The target is a PepSY domain-containing protein from Alphaproteobacteria: MVLVLLSLPPARAQQAEVKEAAQSFNCKPTKLEVMKQVTGRMPETLYKVSCATPKDAFVLVQCRNRTCTVIR

The starting binder is a nanobody, numbered sequentially along its chain: DVQLVESGGGLVQPGGSLRLSCAASGFTISNYIMSWFRQAPGKEREFIGAITSNGDRTYYAVSEKGRFTISRDNSKNTLYLQMNSLRPEDTAVYYCAANRYTRDETSPSADAYWGQGTLVTVSS

All structures and binding outcomes here are computed predictions, not laboratory measurements.

How do the binder replacements Tyr101 to Leu, Arg103 to Ile and Ala112 to Arg rate for binding? Tyr101 rests against target Phe25, Val59 and Val70 and hydrogen-bonds to the target backbone at Phe58 and Leu60. Arg103 meets target Phe25, and Ala112 meets target Ala57.

Result: Most likely very harmful, so the starting design remains the baseline. No reliable binding arrangement emerges. Crowding at position 112 may contribute, but the replacements cannot be judged separately.

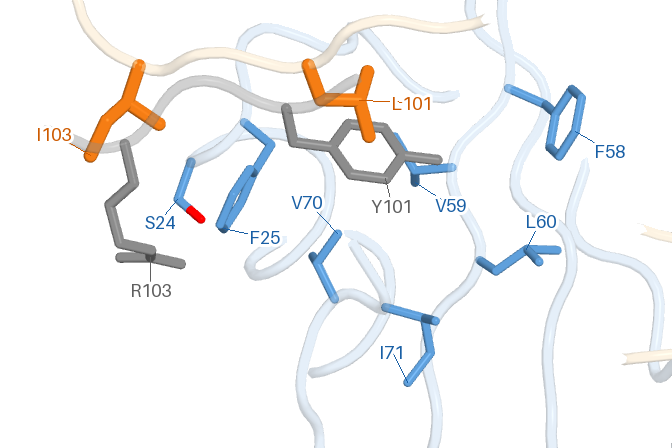
Tyr101 to Leu and Arg103 to Ile near target Phe25 and Val70, with old side chains gray, new ones orange and target residues blue. Here and below, any dashes link polar atoms that lie close in one sampled model; the description keeps to bonds found in a majority of the models.

Is the interaction likely to be reinforced by Ser53 to Tyr, Arg103 to Trp, Pro108 to Ser and Ala112 to Ile? Ser53 grazes target Arg72, Arg103 and Pro108 lean on target Phe25, and Ala112 meets target Ala57. Pro108's backbone also hydrogen-bonds to target Asn26.

Result: No, it is predicted to be undermined. Ile112 spans target Asp56 to Phe58, and Ser108 bonds to target Ser24's backbone, but Trp103 only skims the surface. Binder Ala97 loses target Phe58 and Tyr101 loses its bond to target Leu60, suggesting a less well seated CDR3 loop.

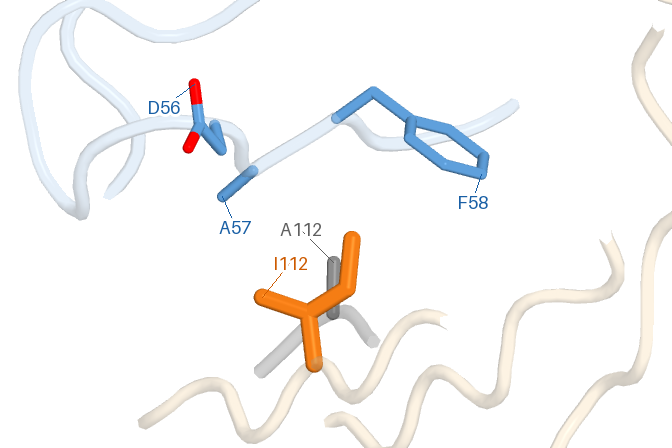
Ala112 to Ile beside target Asp56, Ala57 and Phe58.

Could Tyr59 to Arg, Arg103 to Met and Ser109 to Lys weaken the interaction? Tyr59, in CDR2, lies against target Gln62 and Ile71. Arg103 contacts target Phe25, which Ser109 just brushes.

Result: Yes, a large weakening is predicted. The variant cannot be placed with confidence, so its contacts offer no explanation.

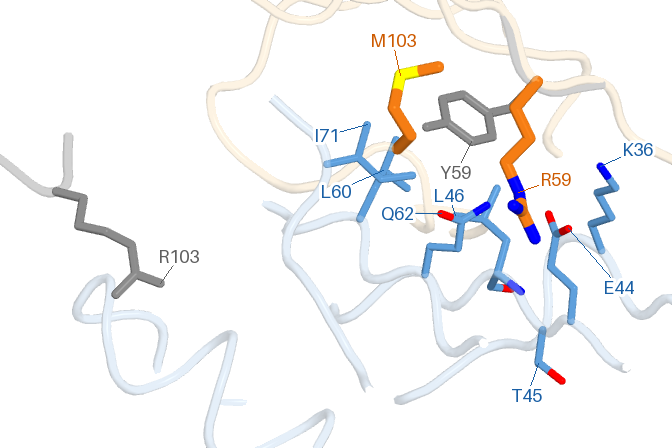
Arg103 to Met and Tyr59 to Arg, overlaid on the baseline pose, with target Leu46, Gln62 and Ile71.

With Ile33 to Arg, Tyr101 to Arg and Ser109 to Asp, would the complex be more or less stable? Ile33, in CDR1, touches target Ile71. Tyr101 covers target Phe25, Val59 and Val70, with Ser109 at that patch's edge.

Result: Much less stable, by prediction, with no dependable arrangement. Placing charged arginines against nonpolar side chains is a plausible cause, since burying a charge strips away its water.

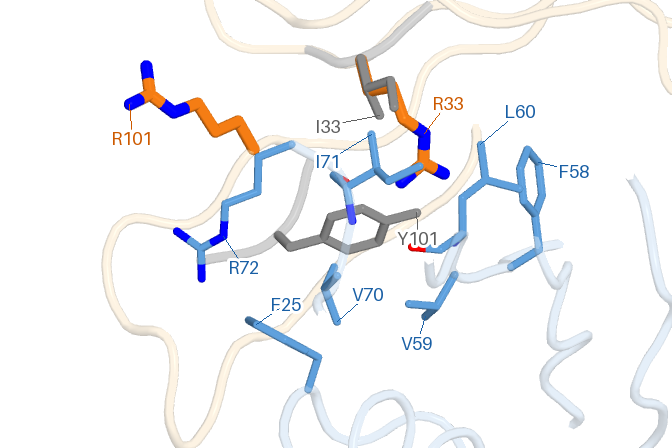
Tyr101 to Arg and Ile33 to Arg, overlaid on the baseline pose, near target Phe25, Val70 and Ile71.

How do Ser35 to Tyr, Ala50 to Leu and Tyr59 to Trp rate? The small Ser35 and Ala50 just reach target Leu60, while Tyr59 contacts target Gln62 and Ile71.

Result: Very harmful, the prediction says, and the binder's position becomes uncertain. Every replacement adds bulk, which may hold the surfaces apart.

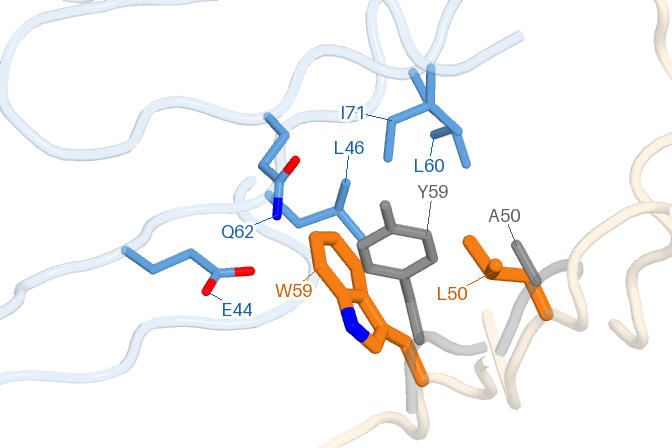
Tyr59 to Trp and Ala50 to Leu near target Leu60, Gln62 and Ile71.

Are Ser53 to Tyr, Thr102 to Gln and Arg103 to Phe likely to reinforce the interaction? Ser53 grazes target Arg72 and Thr102 grazes target Phe25. Arg103 rests on that same ring, close to the like charge of target Arg72.

Result: No, they are expected to undermine it. Tyr53 stays peripheral, Gln102 has no lasting contact, and Phe103 only brushes target Ser24 and Phe25. Lost packing may outweigh any relief from charge repulsion.

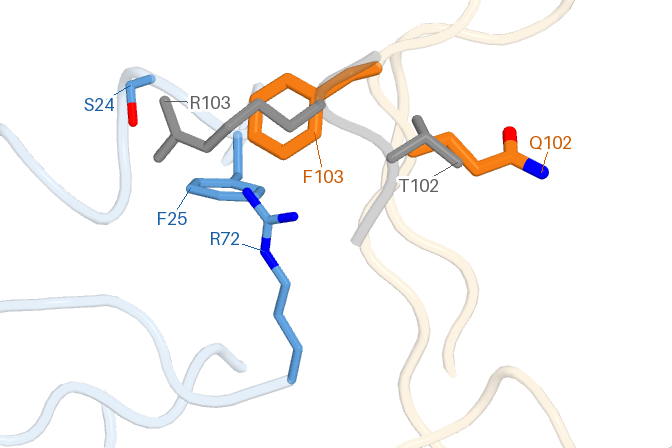
Arg103 to Phe and Thr102 to Gln near target Ser24, Phe25 and Arg72.

Could Ile33 to Phe, Tyr101 to Val, Arg103 to Trp and Ala112 to Thr weaken binding? Ile33 meets target Ile71, Tyr101 and Arg103 share target Phe25, and Ala112 meets target Ala57.

Result: Yes, predicted binding falls sharply, and no trustworthy complex emerges. Extra bulk at positions 33, 103 or 112 could be responsible, though none is isolated.

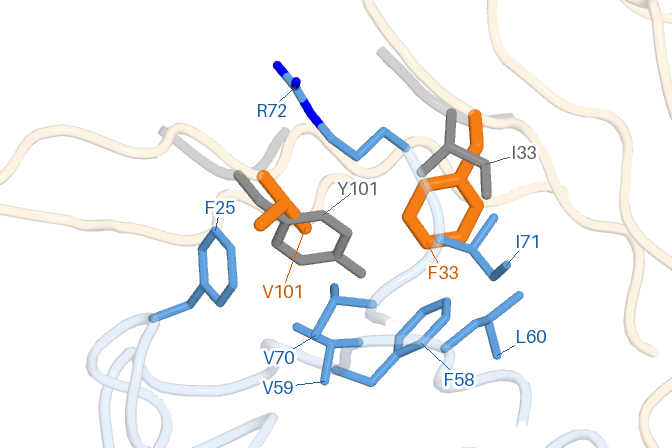
Tyr101 to Val and Ile33 to Phe near target Phe25, Val70 and Ile71.

If Ile33 to Trp, Thr52 to Tyr, Arg103 to Trp and Ser109 to Ile went in, would the complex be more or less stable? Ile33 contacts target Ile71, and Thr52 skims target Ile71 and Arg72. Arg103 and, faintly, Ser109 touch target Phe25.

Result: Far less stable, as computed, without a convincing placement. The large rings may not fit where slimmer side chains sit.

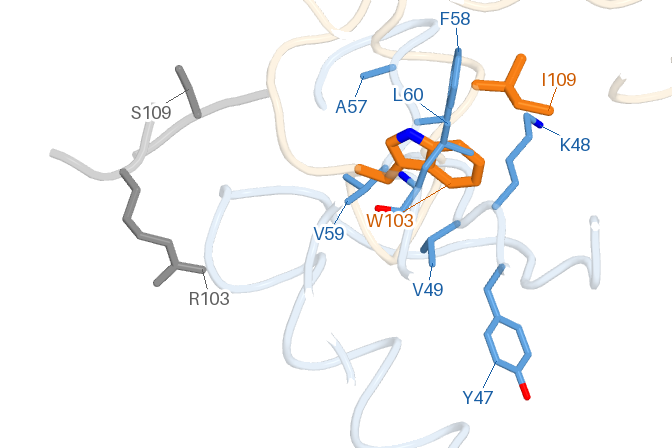
Arg103 to Trp and Ser109 to Ile, overlaid on the baseline pose, with target Lys48, Phe58 and Leu60.

How do Ile33 to Phe, Tyr59 to Asn, Arg103 to Gln and Ser109 to Asp rate? Ile33 and Tyr59 share target Ile71, while Arg103 lies on target Phe25 and Ser109 grazes it.

Result: Predicted to be very harmful. No reliable structure shows why, although a ring at position 33 and the loss of Arg103 again accompany a steep decline.

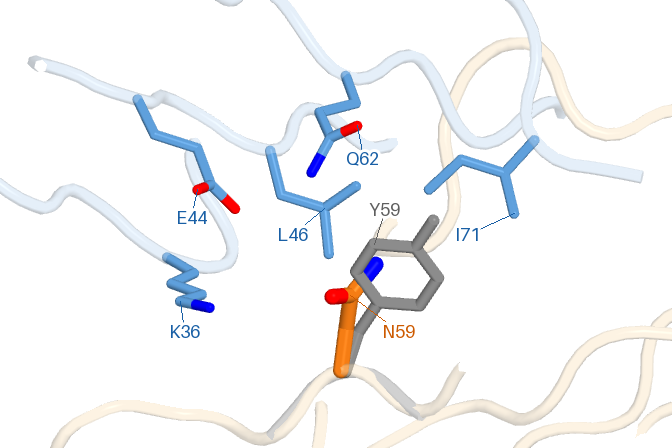
Tyr59 to Asn, overlaid on the baseline pose, near target Leu46, Gln62 and Ile71.

Is the interaction likely to be reinforced by Ile33 to Asn, Tyr59 to Phe and Ser109 to Glu? Ile33 touches target Ile71, Tyr59 touches target Gln62 and Ile71, and Ser109 skims target Phe25.

Result: No, the modelled interaction is undermined. Asn33 hydrogen-bonds to target Ile71's backbone, Phe59 shifts to target Leu46, and Glu109 remains marginal. Binder Arg57 gains a bond to target Gln62, but Tyr101 loses its bond to target Phe58 and Arg103 comes off target Phe25. The new polar contacts apparently do not compensate.

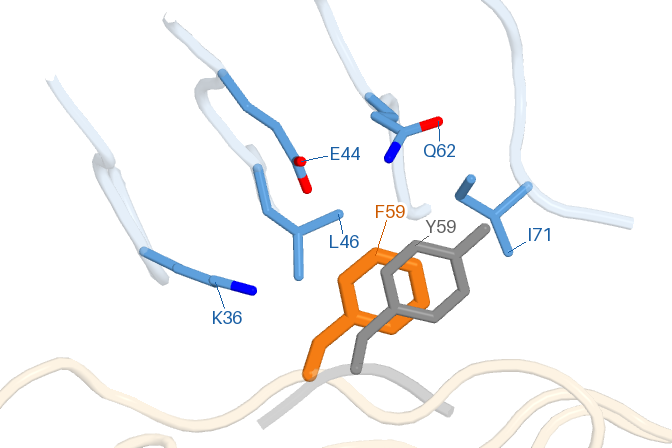
Tyr59 to Phe among target Leu46, Gln62 and Ile71.

Could Tyr101 to Asp, Arg103 to Leu and Ser107 to Thr weaken the interaction? Tyr101 and Arg103 occupy the patch around target Phe25, while Ser107 has no regular partner.

Result: Yes, severe weakening is expected, with no clear binding arrangement. Aspartate's charge probably suits this nonpolar patch poorly.

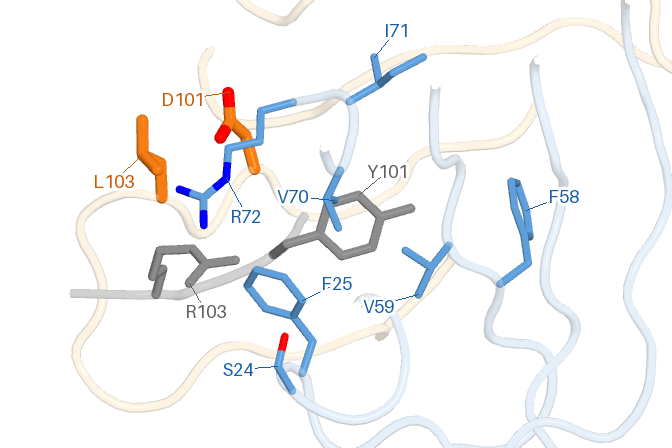
Tyr101 to Asp and Arg103 to Leu, overlaid on the baseline pose, near target Phe25, Val59 and Val70.

Would Tyr101 to Val, Asp104 to Gly and Ala110 to Leu make the complex more or less stable? Tyr101 supplies packing and hydrogen bonds around target Val59, Asp104 has no lasting contact, and Ala110 bonds backbone to backbone with target Phe25.

Result: More stable, by prediction, and this variant becomes the baseline. Val101 contacts target Phe25, Val70 and Arg72, while Leu110 nestles among target Cys27, Cys51, Pro54 and Ala57. Gly104 finds no steady partner. The added nonpolar contact may explain the gain, and tyrosine at 101 is evidently dispensable in this combination.

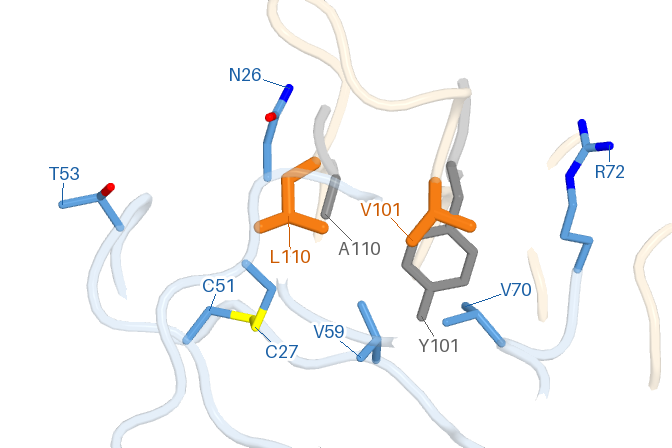
Tyr101 to Val and Ala110 to Leu near target Cys27, Cys51 and Val70.

How do Ile33 to Val, Ala97 to Phe, Ser109 to Arg and Leu110 to Val rate? Ile33 now meets target Ile71 and Arg72, Ala97 meets target Phe58, and Ser109 brushes target Phe25 and Asn26. Leu110 covers the target's Cys27 and Cys51 patch.

Result: Harmful, according to the prediction. Phe97 reaches target Ala57 and Phe58, but Val33 keeps only target Arg72, and Arg109 and Val110 disengage. Binder Asn99 also stops resting against target Phe58. Uncovering the cysteine patch is a likely contributor.

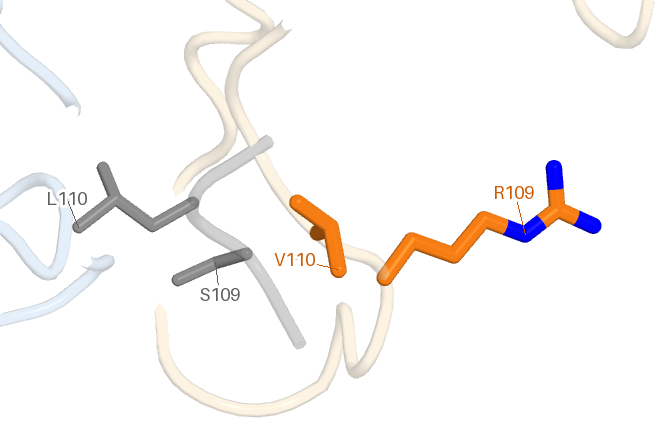
Leu110 to Val and Ser109 to Arg, with the baseline overlaid on the variant's pose and no target residue near enough to draw.

Are Ser35 to Pro, Arg57 to Ser and Arg103 to Lys likely to reinforce the interaction? Ser35 grazes target Leu60, Arg57 grazes target Gln62, and Arg103 leans on target Phe25.

Result: No, they are predicted to undermine it. Pro35 gains target Phe58 and Lys103 keeps target Phe25, but Ser57 has no consistent contact. Binder Leu110 slips off target Cys51, an indirect loss that may matter.

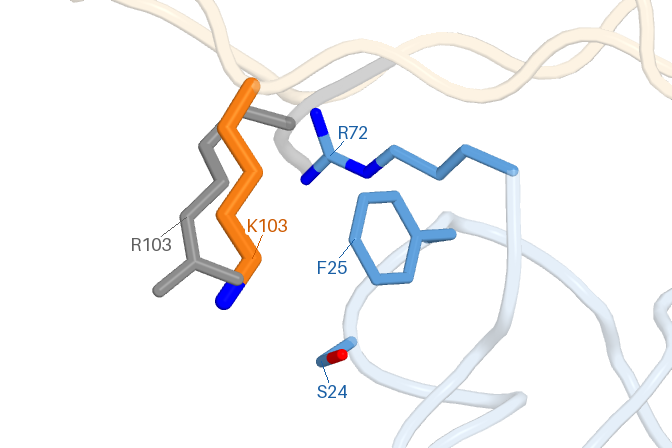
Arg103 to Lys beside target Ser24, Phe25 and Arg72.

Could Asn99 to Ile, Ser109 to Pro and Leu110 to Pro weaken binding? Asn99 lies against target Phe58 and hydrogen-bonds to its backbone. Ser109 skims target Phe25 and Asn26, and Leu110 contacts target Cys27, Cys51, Pro54 and Ala57.

Result: Unlikely; predicted binding strengthens, making this the new baseline. Ile99 keeps target Phe58 without the hydrogen bond, Pro109 brushes target Asn26, Thr53 and Pro54, and Pro110 sits on target Cys27, Cys51 and Val59. Binder Ser107 gains a backbone bond to target Asn26, though Val101 loses target Val70. Prolines restrict backbone motion and may hold CDR3 in a suitable shape.

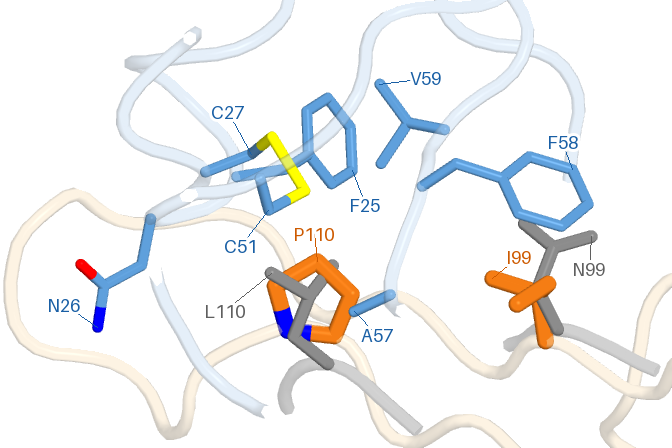
Leu110 to Pro and Asn99 to Ile near target Cys27, Cys51, Phe58 and Val59.

With Asp56 to Arg, Glu105 to Ser and Ala112 to Val in the binder, would the complex be more or less stable? Binder Asp56 has no regular partner, Glu105 lightly touches target Gln23, Ser24 and Asn26, and Ala112 meets target Ala57.

Result: Expected to be much less stable, with no reliable placement. Branched valine may crowd target Ala57, but the charge changes could also contribute.

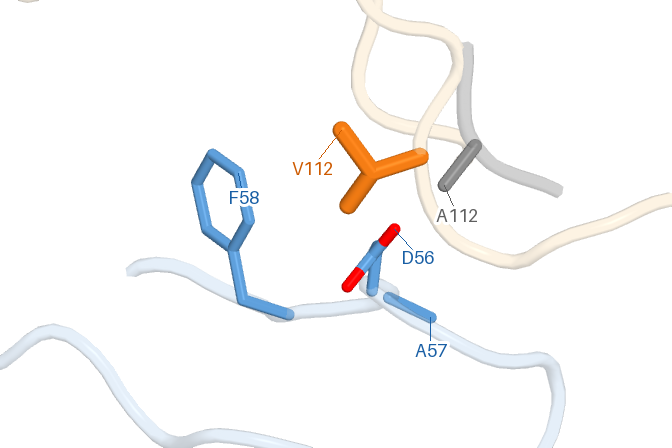
Ala112 to Val, overlaid on the baseline pose, beside target Asp56, Ala57 and Phe58.

How do Ile33 to Val, Ser107 to Gly and Ala112 to Val rate? Ile33 contacts target Ile71 and Arg72, Ser107's backbone bonds to target Asn26, and Ala112 rests on target Ala57.

Result: Very harmful, as modelled, leaving the arrangement unresolved. Valine at 112 is shared with the previous variant, adding to the suspicion that this position needs a small side chain.

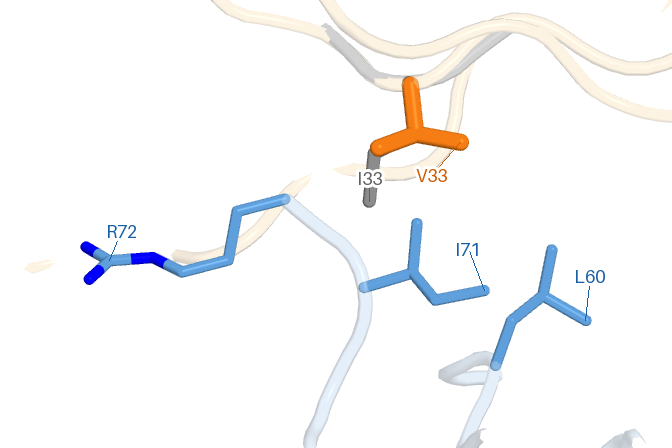
Ile33 to Val, overlaid on the baseline pose, near target Leu60, Ile71 and Arg72.

Is the interaction likely to be reinforced by Ile33 to Val, Tyr59 to Asn, Ser107 to Gly and Asp111 to Thr? Ile33 and Tyr59 both touch target Ile71, Ser107 bonds to target Asn26, and Asp111 has no lasting contact.

Result: Yes, it is predicted to be reinforced, and these replacements are kept. Val33 retains target Ile71 and Arg72, and Gly107 preserves the backbone bond, which needs no side chain. Asn59 makes only glancing contacts, Thr111 makes no steady ones, and binder Val101 regains target Val70. The source of the gain is unclear, but the tolerance of Val33 and Gly107 here points to Val112 as the previous variant's likely problem.

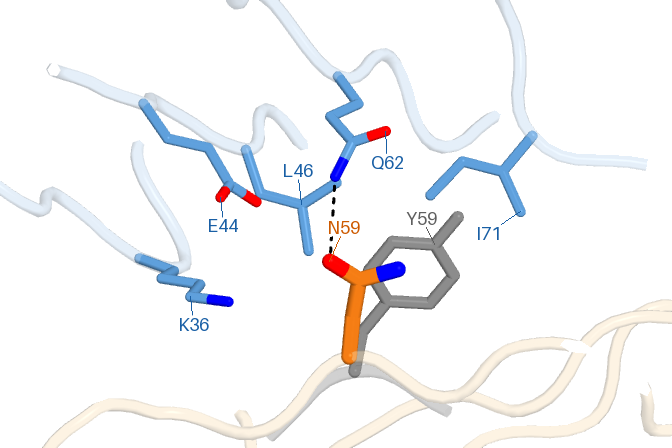
Tyr59 to Asn among target Lys36, Glu44, Leu46, Gln62 and Ile71.

This last variant is the best overall, with far better predicted binding than the starting design: DVQLVESGGGLVQPGGSLRLSCAASGFTISNYVMSWFRQAPGKEREFIGAITSNGDRTNYAVSEKGRFTISRDNSKNTLYLQMNSLRPEDTAVYYCAAIRVTRGETGPPPTAYWGQGTLVTVSS

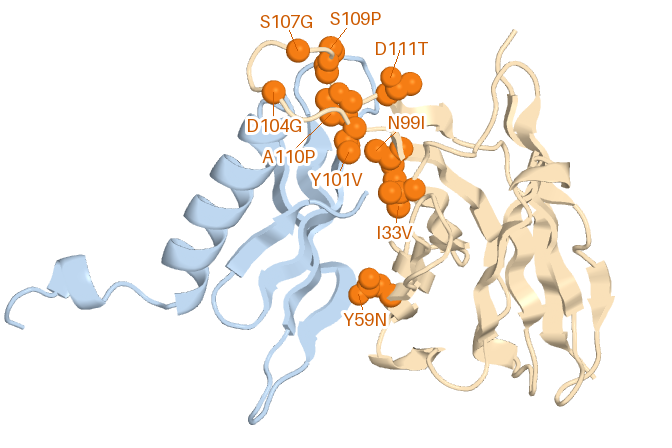
The final complex, with the target pale blue, the binder pale orange and side chains that differ from the start as orange spheres.

The predictions favor a binder that covers this target's nonpolar patches with compact side chains, mostly from CDR3. Ala97 and Ile99 meet target Phe58, while Val101 meets target Phe25, Val59 and Val70. Pro109 rests on target Pro54, and Pro110 covers target Cys27, Cys51 and Val59. Polar contact comes from the backbones of Gly104, bonding to target Ser24 and Asn26, and Gly107, bonding to target Asn26. Outside that loop, Val33 holds target Ile71 and Arg72. The unchanged framework aromatics complete the interface, with Phe37 and Trp114 on target Phe58 and Phe47 on target Met35 and Leu46.

The predictions also favor keeping a small alanine at binder position 112 and arginine at 103, despite the nearby target Arg72, since every variant replacing either fares worse. They disfavor charge at 101, rings or charge at 33, combined bulk at 35, 50 and 59, and changes that pull position 110 off the target's cysteines. Because the replacements all come in groups, each preference remains an inference.